# A minibinder against an ABC transporter from Pseudomonadota

The starting design was an 86-residue minibinder that paired two of its strands with strands of the target, an ABC transporter from Pseudomonadota (possibly just one domain of it). All structures and binding changes described here are a computational model's predictions, not observations.

Target sequence: MSGGERQRVHIARALAQRPQILLLDEPTNHLDIQHQLTILGLVRALPVTTVIALHDLNQALDCDRVAVMEKGRLVALGAPLEVLTPERLLSTFGVVAHWLTDPSDGAKILRLRSR

Starting design: SEEELAKALGPSIVLLVNKKPKKITASIVVAHKDGSIESVSGVSSEELRLRRQAMIRLYFQILAHEEGKSNEEGDEYFRKYIEQQQ

Computed backbone of the complex, before any changes:
Amino acid sequence: MSGGERQRVHIARALAQRPQILLLDEPTNHLDIQHQLTILGLVRALPVTTVIALHDLNQALDCDRVAVMEKGRLVALGAPLEVLTPERLLSTFGVVAHWLTDPSDGAKILRLRSR
Amino acid sequence: SEEELAKALGPSIVLLVNKKPKKITASIVVAHKDGSIESVSGVSSEELRLRRQAMIRLYFQILAHEEGKSNEEGDEYFRKYIEQQQ
């Protein structure tokens, strides 16, 4: 069973508990890029309120809302473009960031580099 | 344990919220990256337990924020939820 198939099974087992809220702890961890995209697409379609911990900031760009946590506390919540500002990314994540536009489709992406 | 919770998910986490949060009495299931599920099993490692609690606390801070309230008011929701699970 592939890592992506295994992850879908874990999500199905969690949904079998009939939760009102589903919390996913890095559900794309150890998956290749195609399976990461597939899992995130699946999660966006779920009929249950879902909160997802992610490592990859560019994956968060496909989300409706992004929460930023610092030192165990919520410090921002909103649309990705409003929350993931260069200032916040530097102060909270310690990374230098630039918003770029993908010339092929106009989508926004983050270019990240160390300080 | 406040320090432990602050460290459990690392220094910063970016989360997706794809539906409006439910009220404080919501049933919550946490699915961890290793496939463990925290709402059904009475057994977990200390690391996974802390990660679960940190995610639940963050959820209640998000809920409070959606109501125009403070992180501290969200933490009160979290404490009430944890007490109900005893």

The binder's strand 1 ran between target segments Thr50–Leu54 and Arg65–Met69, and strand 2 ran along target Ile21–Asp25. Helix 3 covered target Ile21, Leu23, Met69 and Leu74, while helix 4 lay beside target Arg73. Below, changed residues always belong to the binder, and the partners they touched belong to the target.

## The strands and their margins

The first variant, S12L, replaced a serine at the start of strand 1 that hydrogen-bonded to the backbone of Thr92 and rested on Phe93. Against the starting design, the predicted outcome was a large loss. Leu12 lay against Ala53 and made a backbone hydrogen bond with Met69, and the whole binder shifted. Leucine probably could neither fit the serine's space nor replace its hydroxyl.

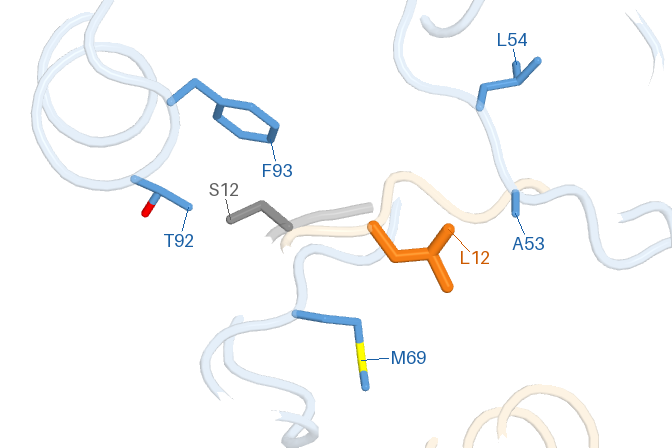
S12L near target Ala53, Met69, Thr92 and Phe93, with the old side chain in gray, the new one in orange and target residues in blue. Throughout, dashed lines are the polar contacts of just the one model drawn; the description keeps to bonds found in a majority of the models.

S27P changed the residue just before strand 2, where serine made several hydrogen bonds with Gln20 and Ile21. Incorporating it was predicted to boost affinity, and it became the running best. Pro27 kept only a backbone bond with Gln20, while binder Ile24 gained contact with target Ile21. Proline restricts the backbone, so it may have preorganized the entry into the strand.

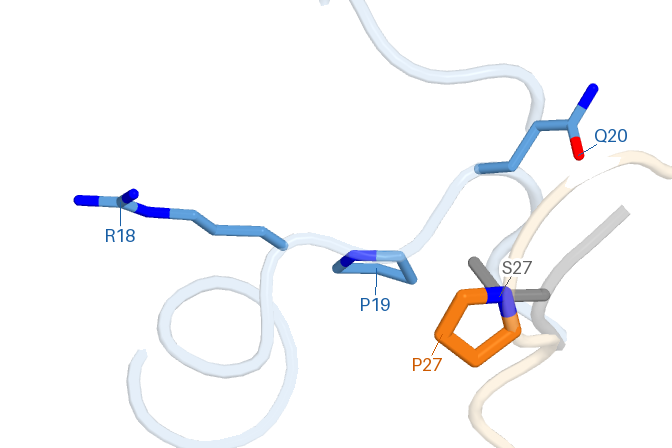
S27P beside target Arg18, Pro19 and Gln20.

N71D altered a helix 4 asparagine that hydrogen-bonded to the backbone of Leu74. The mutant was expected to bind about as well as the running best and was not kept. Asp71 formed a salt bridge with Arg73, but binder Glu72 lost its own, so the gain was probably cancelled.

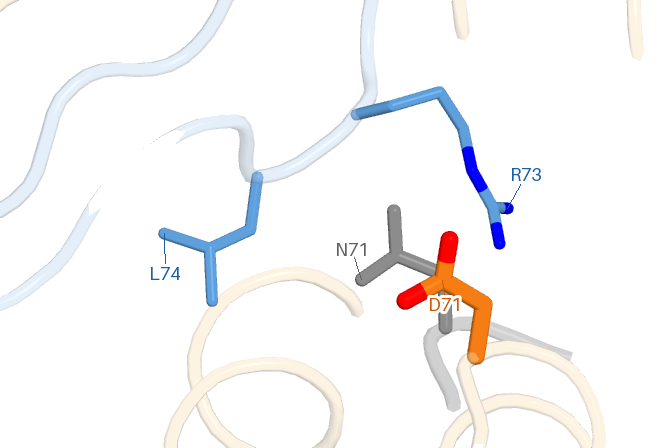
N71D with target Arg73 and Leu74.

I13K+L16A changed two strand 1 residues: Ile13 touched Ala53 and Met69, and Leu16 touched Ile52, Leu54 and Cys63. The pair appeared to improve binding in the model and was carried forward with S27P. Lys13 kept the isoleucine's contacts and added a salt bridge with Glu26, while Ala16 still touched Cys63. Both retained their backbone pairing. Lysine's long chain may have suited a greasy patch edged by an acid, and alanine may have eased crowding, but neither change was tested alone.

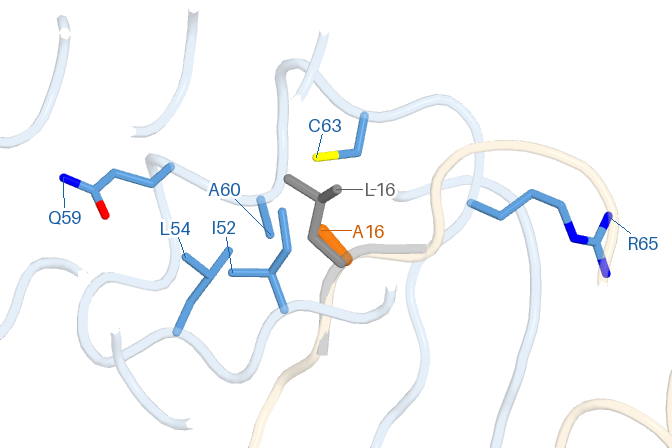
L16A among target Ile52, Leu54, Ala60 and Cys63.

## Helix 3 and the N-terminal segment

Q61Y replaced a helix 3 glutamine that lay on Leu74 and hydrogen-bonded to its backbone. Compared with the running best, the computed outcome was a wash. Tyr61 touched both Leu74 and Arg73 and hydrogen-bonded to the arginine, apparently an even trade.

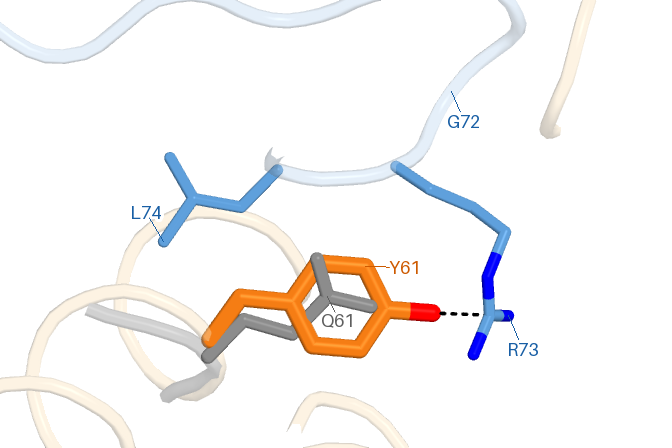
Q61Y with target Gly72, Arg73 and Leu74.

In A6Y+L58F, the original Ala6 made a backbone hydrogen bond with Gly72, and Leu58 covered Met69 and Leu74. Incorporating the pair was predicted to reduce affinity. Tyr6 lay on Lys71 and Gly72 without the backbone bond, and Phe58 touched Met69 and Gly72 but left Leu74. Two aromatic rings may have crowded this turn of the target, though their effects could not be separated.

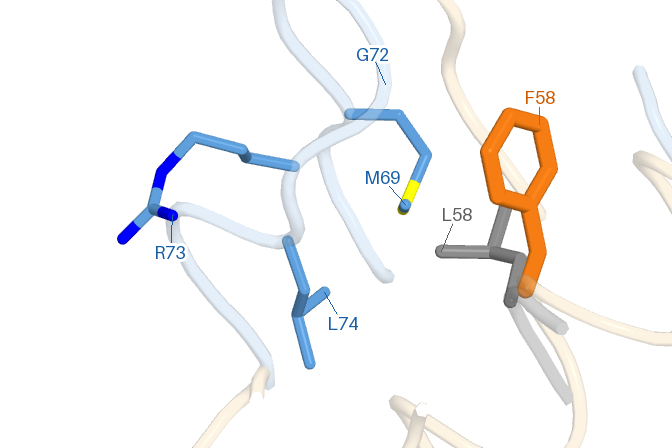
L58F near target Met69, Gly72, Arg73 and Leu74.

L9H+R51H replaced a loop leucine resting on Met69 and a helix 3 arginine that formed a salt bridge with Asp25. This mutant was expected to bind less tightly than the running best. His9 touched Met69 and Gly72, and His51 offered Asp25 a hydrogen bond in place of the salt bridge. Binder Ala6 and Pro11 also lost their backbone bonds to target Gly72 and Lys71. Either the weaker charge pairing or the loosened N-terminal segment could have been responsible.

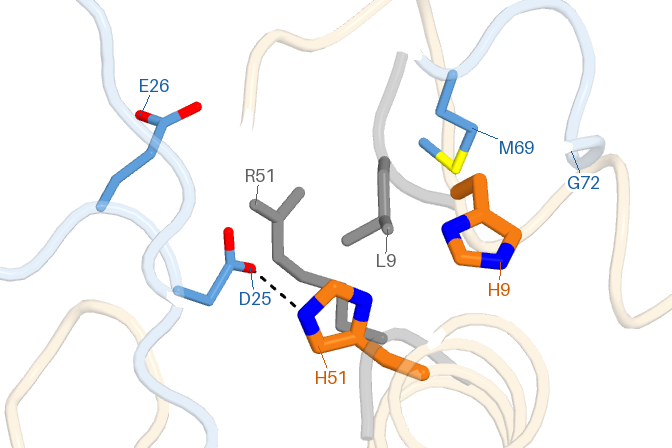
R51H and L9H with target Asp25, Glu26, Met69 and Gly72.

## The loops flanking strand 1

K22Q changed a lysine that only grazed Gln20, Ile21 and Thr49. It appeared to have no effect on predicted binding. Gln22 hydrogen-bonded to Gln20, but binder Ala26 and Pro27 lost their packing against that residue, suggesting that the loop had merely rearranged.

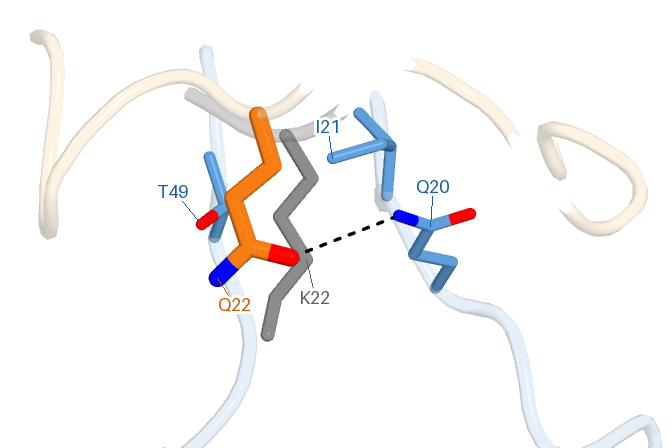
K22Q near target Gln20, Ile21 and Thr49.

P11D replaced a proline whose one contact was a backbone hydrogen bond with Lys71. The modelled outcome was level with the running best. Asp11 made the same bond and nothing else changed, so the side chain probably mattered little to the interface.

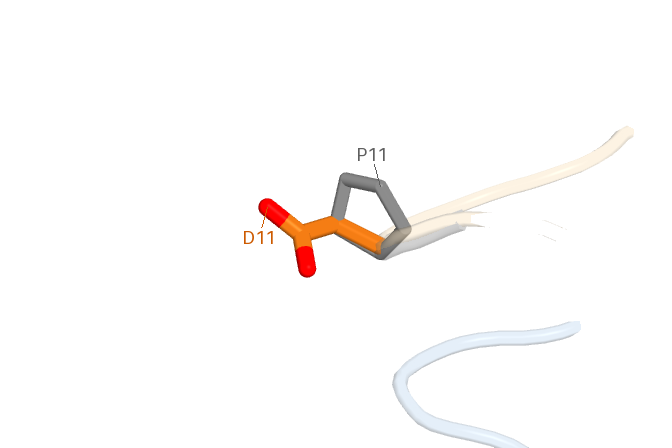
P11D, with no target residue close enough to be drawn.

A26G removed a methyl group from a loop residue that rested on Gln20 and Ile21. Incorporating it was predicted to raise affinity, and it joined the three changes already in the running best. The backbones of binder Gly26, Lys23 and Thr25 all gained hydrogen bonds to target Gln20, as did the Thr25 side chain. Glycine's freedom likely let the loop wrap around the glutamine.

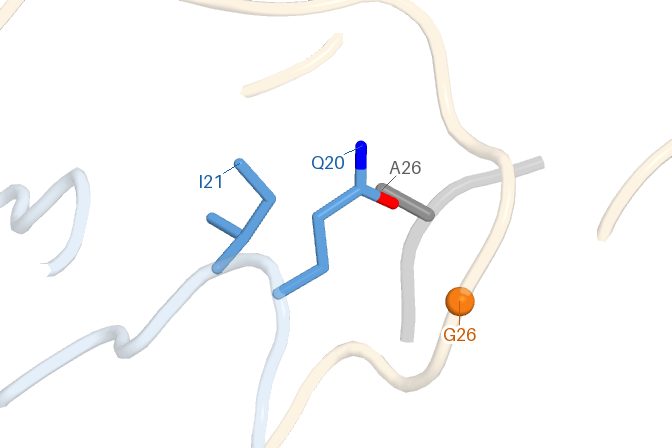
A26G beside target Gln20 and Ile21.

## The face between helix 3 and the target's sheet

Y59S replaced a helix 3 tyrosine that spanned Ile21, Leu23 and Val51. The mutant was expected to bind far more weakly than the running best. Ser59 reached only Leu23, and binder Ile28 lost contact with target Ile21. Removing the ring probably left a cavity over this hydrophobic patch.

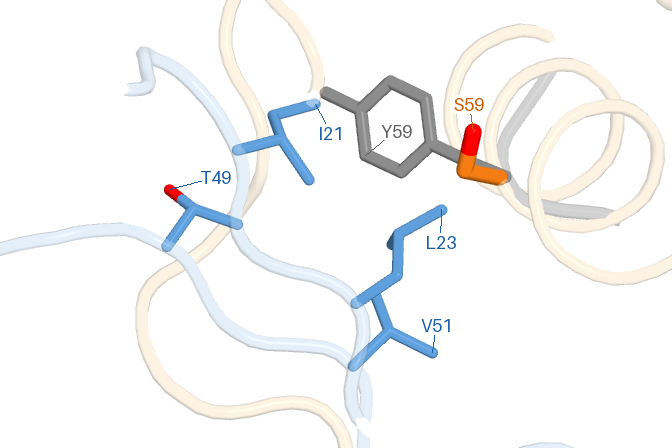
Y59S over target Ile21, Leu23, Thr49 and Val51.

L58I swapped the leucine on Met69 and Leu74 for its isomer. In the model, this appeared to leave binding unchanged. Ile58 kept only the Met69 contact, which suggested that an aliphatic residue of similar size was enough here.

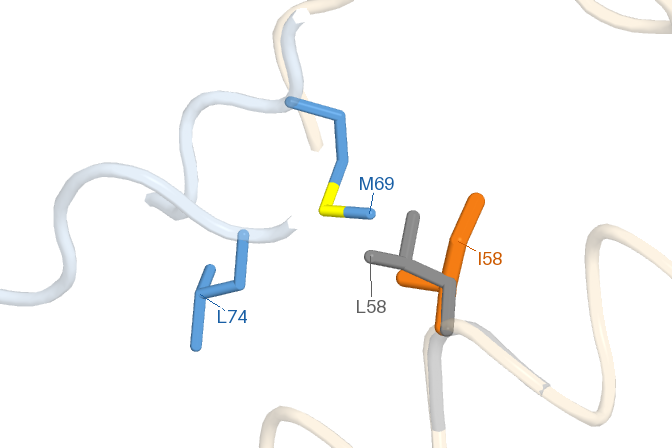
L58I with target Met69 and Leu74.

V30D changed a strand 2 valine that sat against Leu23. Relative to the running best, the predicted outcome was a loss. Asp30 still touched Leu23, but binder Leu15 lost its packing on target Ile52 and Ala67. Burying a charge against leucine was probably costly, and aspartate also suits a strand less well than valine does.

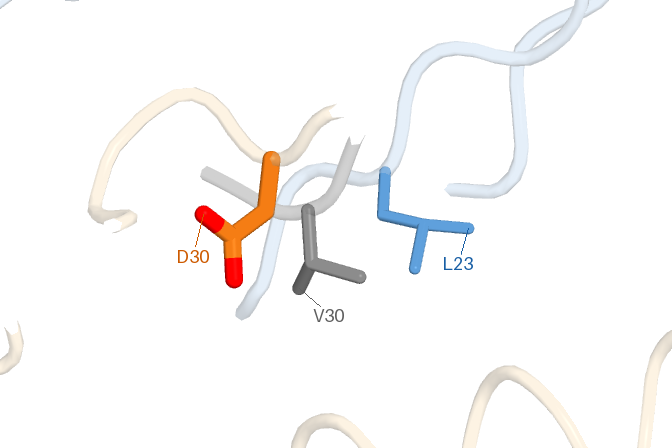
V30D against target Leu23.

## The outer loops and polar contacts

L9S+D34E altered the leucine on Met69 and an aspartate after strand 2 that touched Arg6 and hydrogen-bonded with Gln7 and His10. Incorporating both was predicted to lower affinity. Ser9 still touched Met69, but Glu34 only brushed Gln7, Asn29 and His30. As with L9H+R51H, binder Ala6 and Pro11 lost their backbone bonds to the target. This hinted that Leu9 steadied that segment, although the lost Asp34 contacts could equally explain the result.

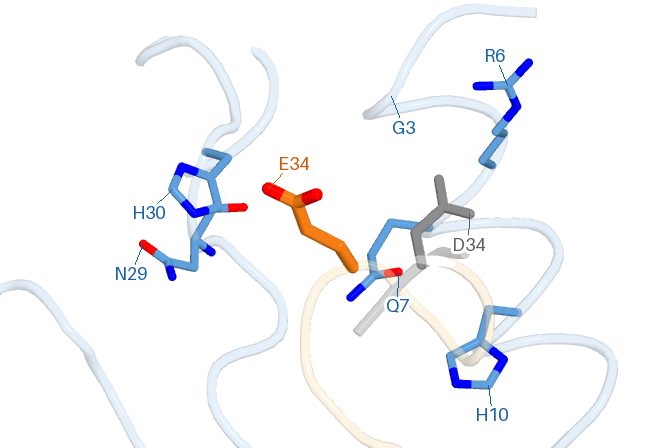
D34E near target Arg6, Gln7, His10, Asn29 and His30.

A31S added a hydroxyl to a strand 2 residue whose backbone paired with Leu23 and Asp25. The mutant was expected to bind much as the running best did. Ser31 kept both bonds and added none, so a second small side chain seemed to fit as well as the first.

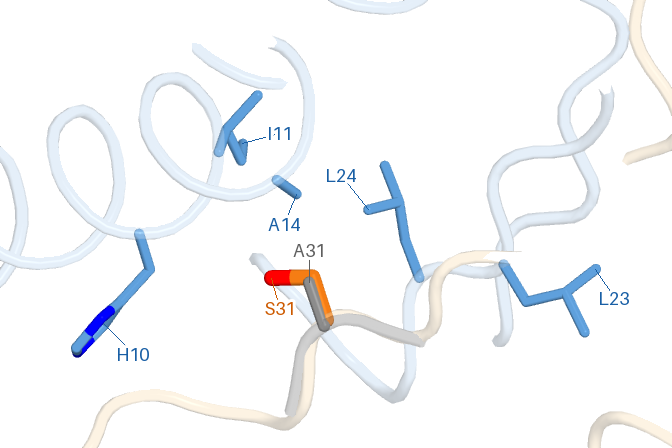
A31S near target His10, Ala14, Leu23 and Leu24.

N71E returned to the asparagine that hydrogen-bonded to the Leu74 backbone. It appeared to make no difference to computed binding. Glu71 lay against Arg73 and formed a salt bridge with it, while binder Glu72 lost that bridge. As with N71D, the arginine seemed simply to switch partners.

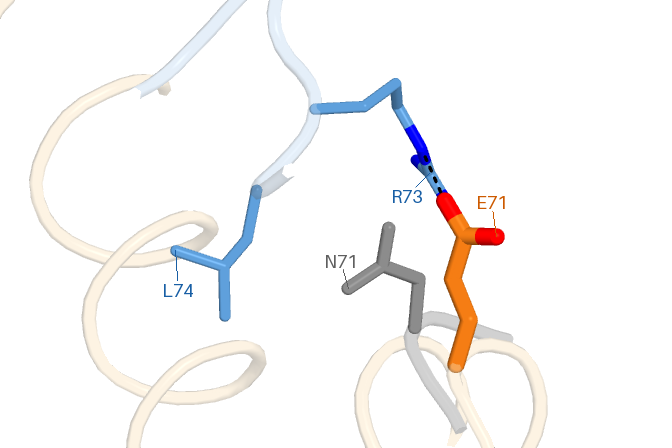
N71E with target Arg73 and Leu74.

Q61S shortened the glutamine that touched Leu74 and bonded to its backbone. The predicted outcome against the running best was a wash. Ser61 kept the contact without the hydrogen bond. Together with Q61Y, this suggested that the bond contributed little.

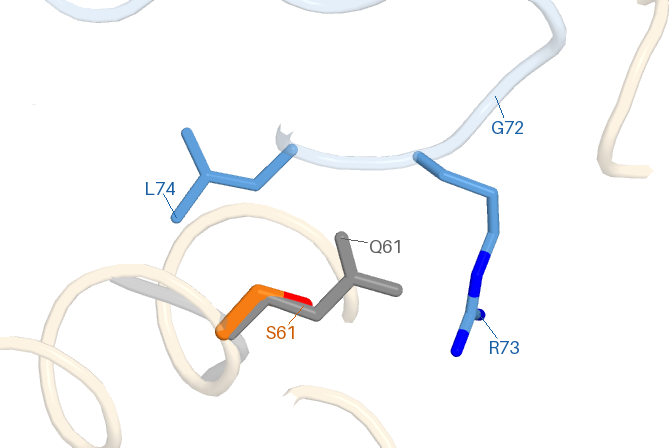
Q61S with target Gly72, Arg73 and Leu74.

R51W replaced the arginine paired with Asp25. Incorporating it was predicted to reduce affinity sharply. Trp51 lay against Asp25 with no salt bridge, and binder His32 lost its hydrogen bond to the same aspartate. The acid was probably left covered and short of polar partners, consistent with the milder loss in the variant containing His51, which could still hydrogen-bond to it.

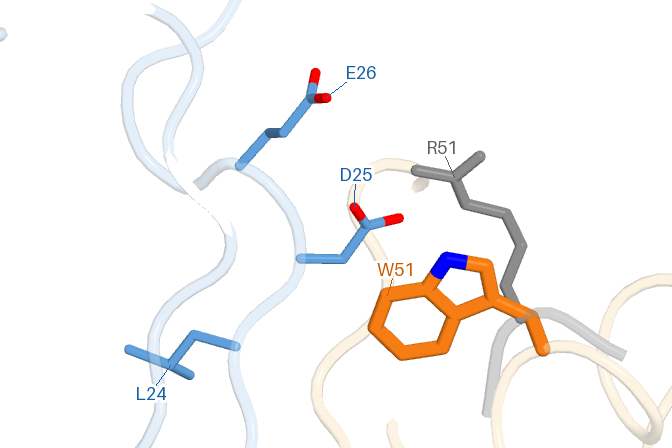
R51W beside target Leu24, Asp25 and Glu26.

## The whole interface

The best design overall carried I13K+L16A+A26G+S27P. It was predicted to bind far better than the starting design, and its interface was modelled with confidence.

Final design: SEEELAKALGPSKVLAVNKKPKKITGPIVVAHKDGSIESVSGVSSEELRLRRQAMIRLYFQILAHEEGKSNEEGDEYFRKYIEQQQ

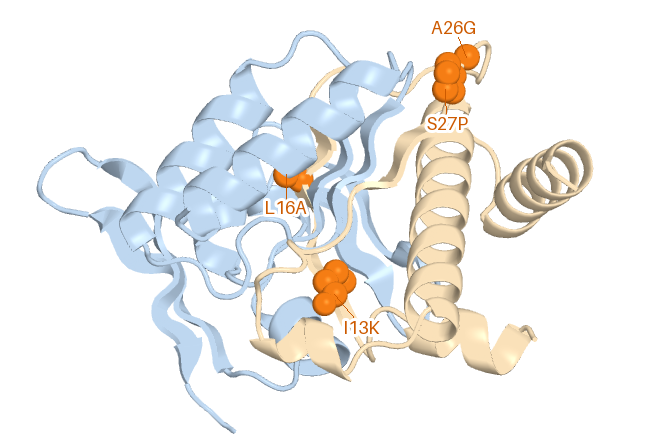
The final complex, with the target in pale blue, the binder in pale orange and the side chains that differ from the start as orange spheres.

The predictions favored a binder that pairs both strands with the target's backbone and covers the adjoining hydrophobic face. That meant a large ring at binder position 59 over target Ile21, Leu23 and Val51, a nonpolar residue at 30, and leucine or isoleucine at 58. The preferred polar anchors were a small serine at binder position 12, by target Thr92, and arginine at 51, opposite target Asp25.

The favored loop around target Gln20 had binder Gly26 and Pro27. Binder Lys13, reaching target Glu26, and the small Ala16 were favored as a pair. Binder positions 11, 22, 31, 61 and 71 tolerated the changes tried, and a new acid near target Arg73 brought no predicted gain.

The predictions argued against bulk at binder positions 12 and 51, a small residue at 59 and an acid at 30. On the less certain evidence of paired changes, they also argued against aromatics at both 6 and 58, and for keeping the binder's Leu9 and Asp34.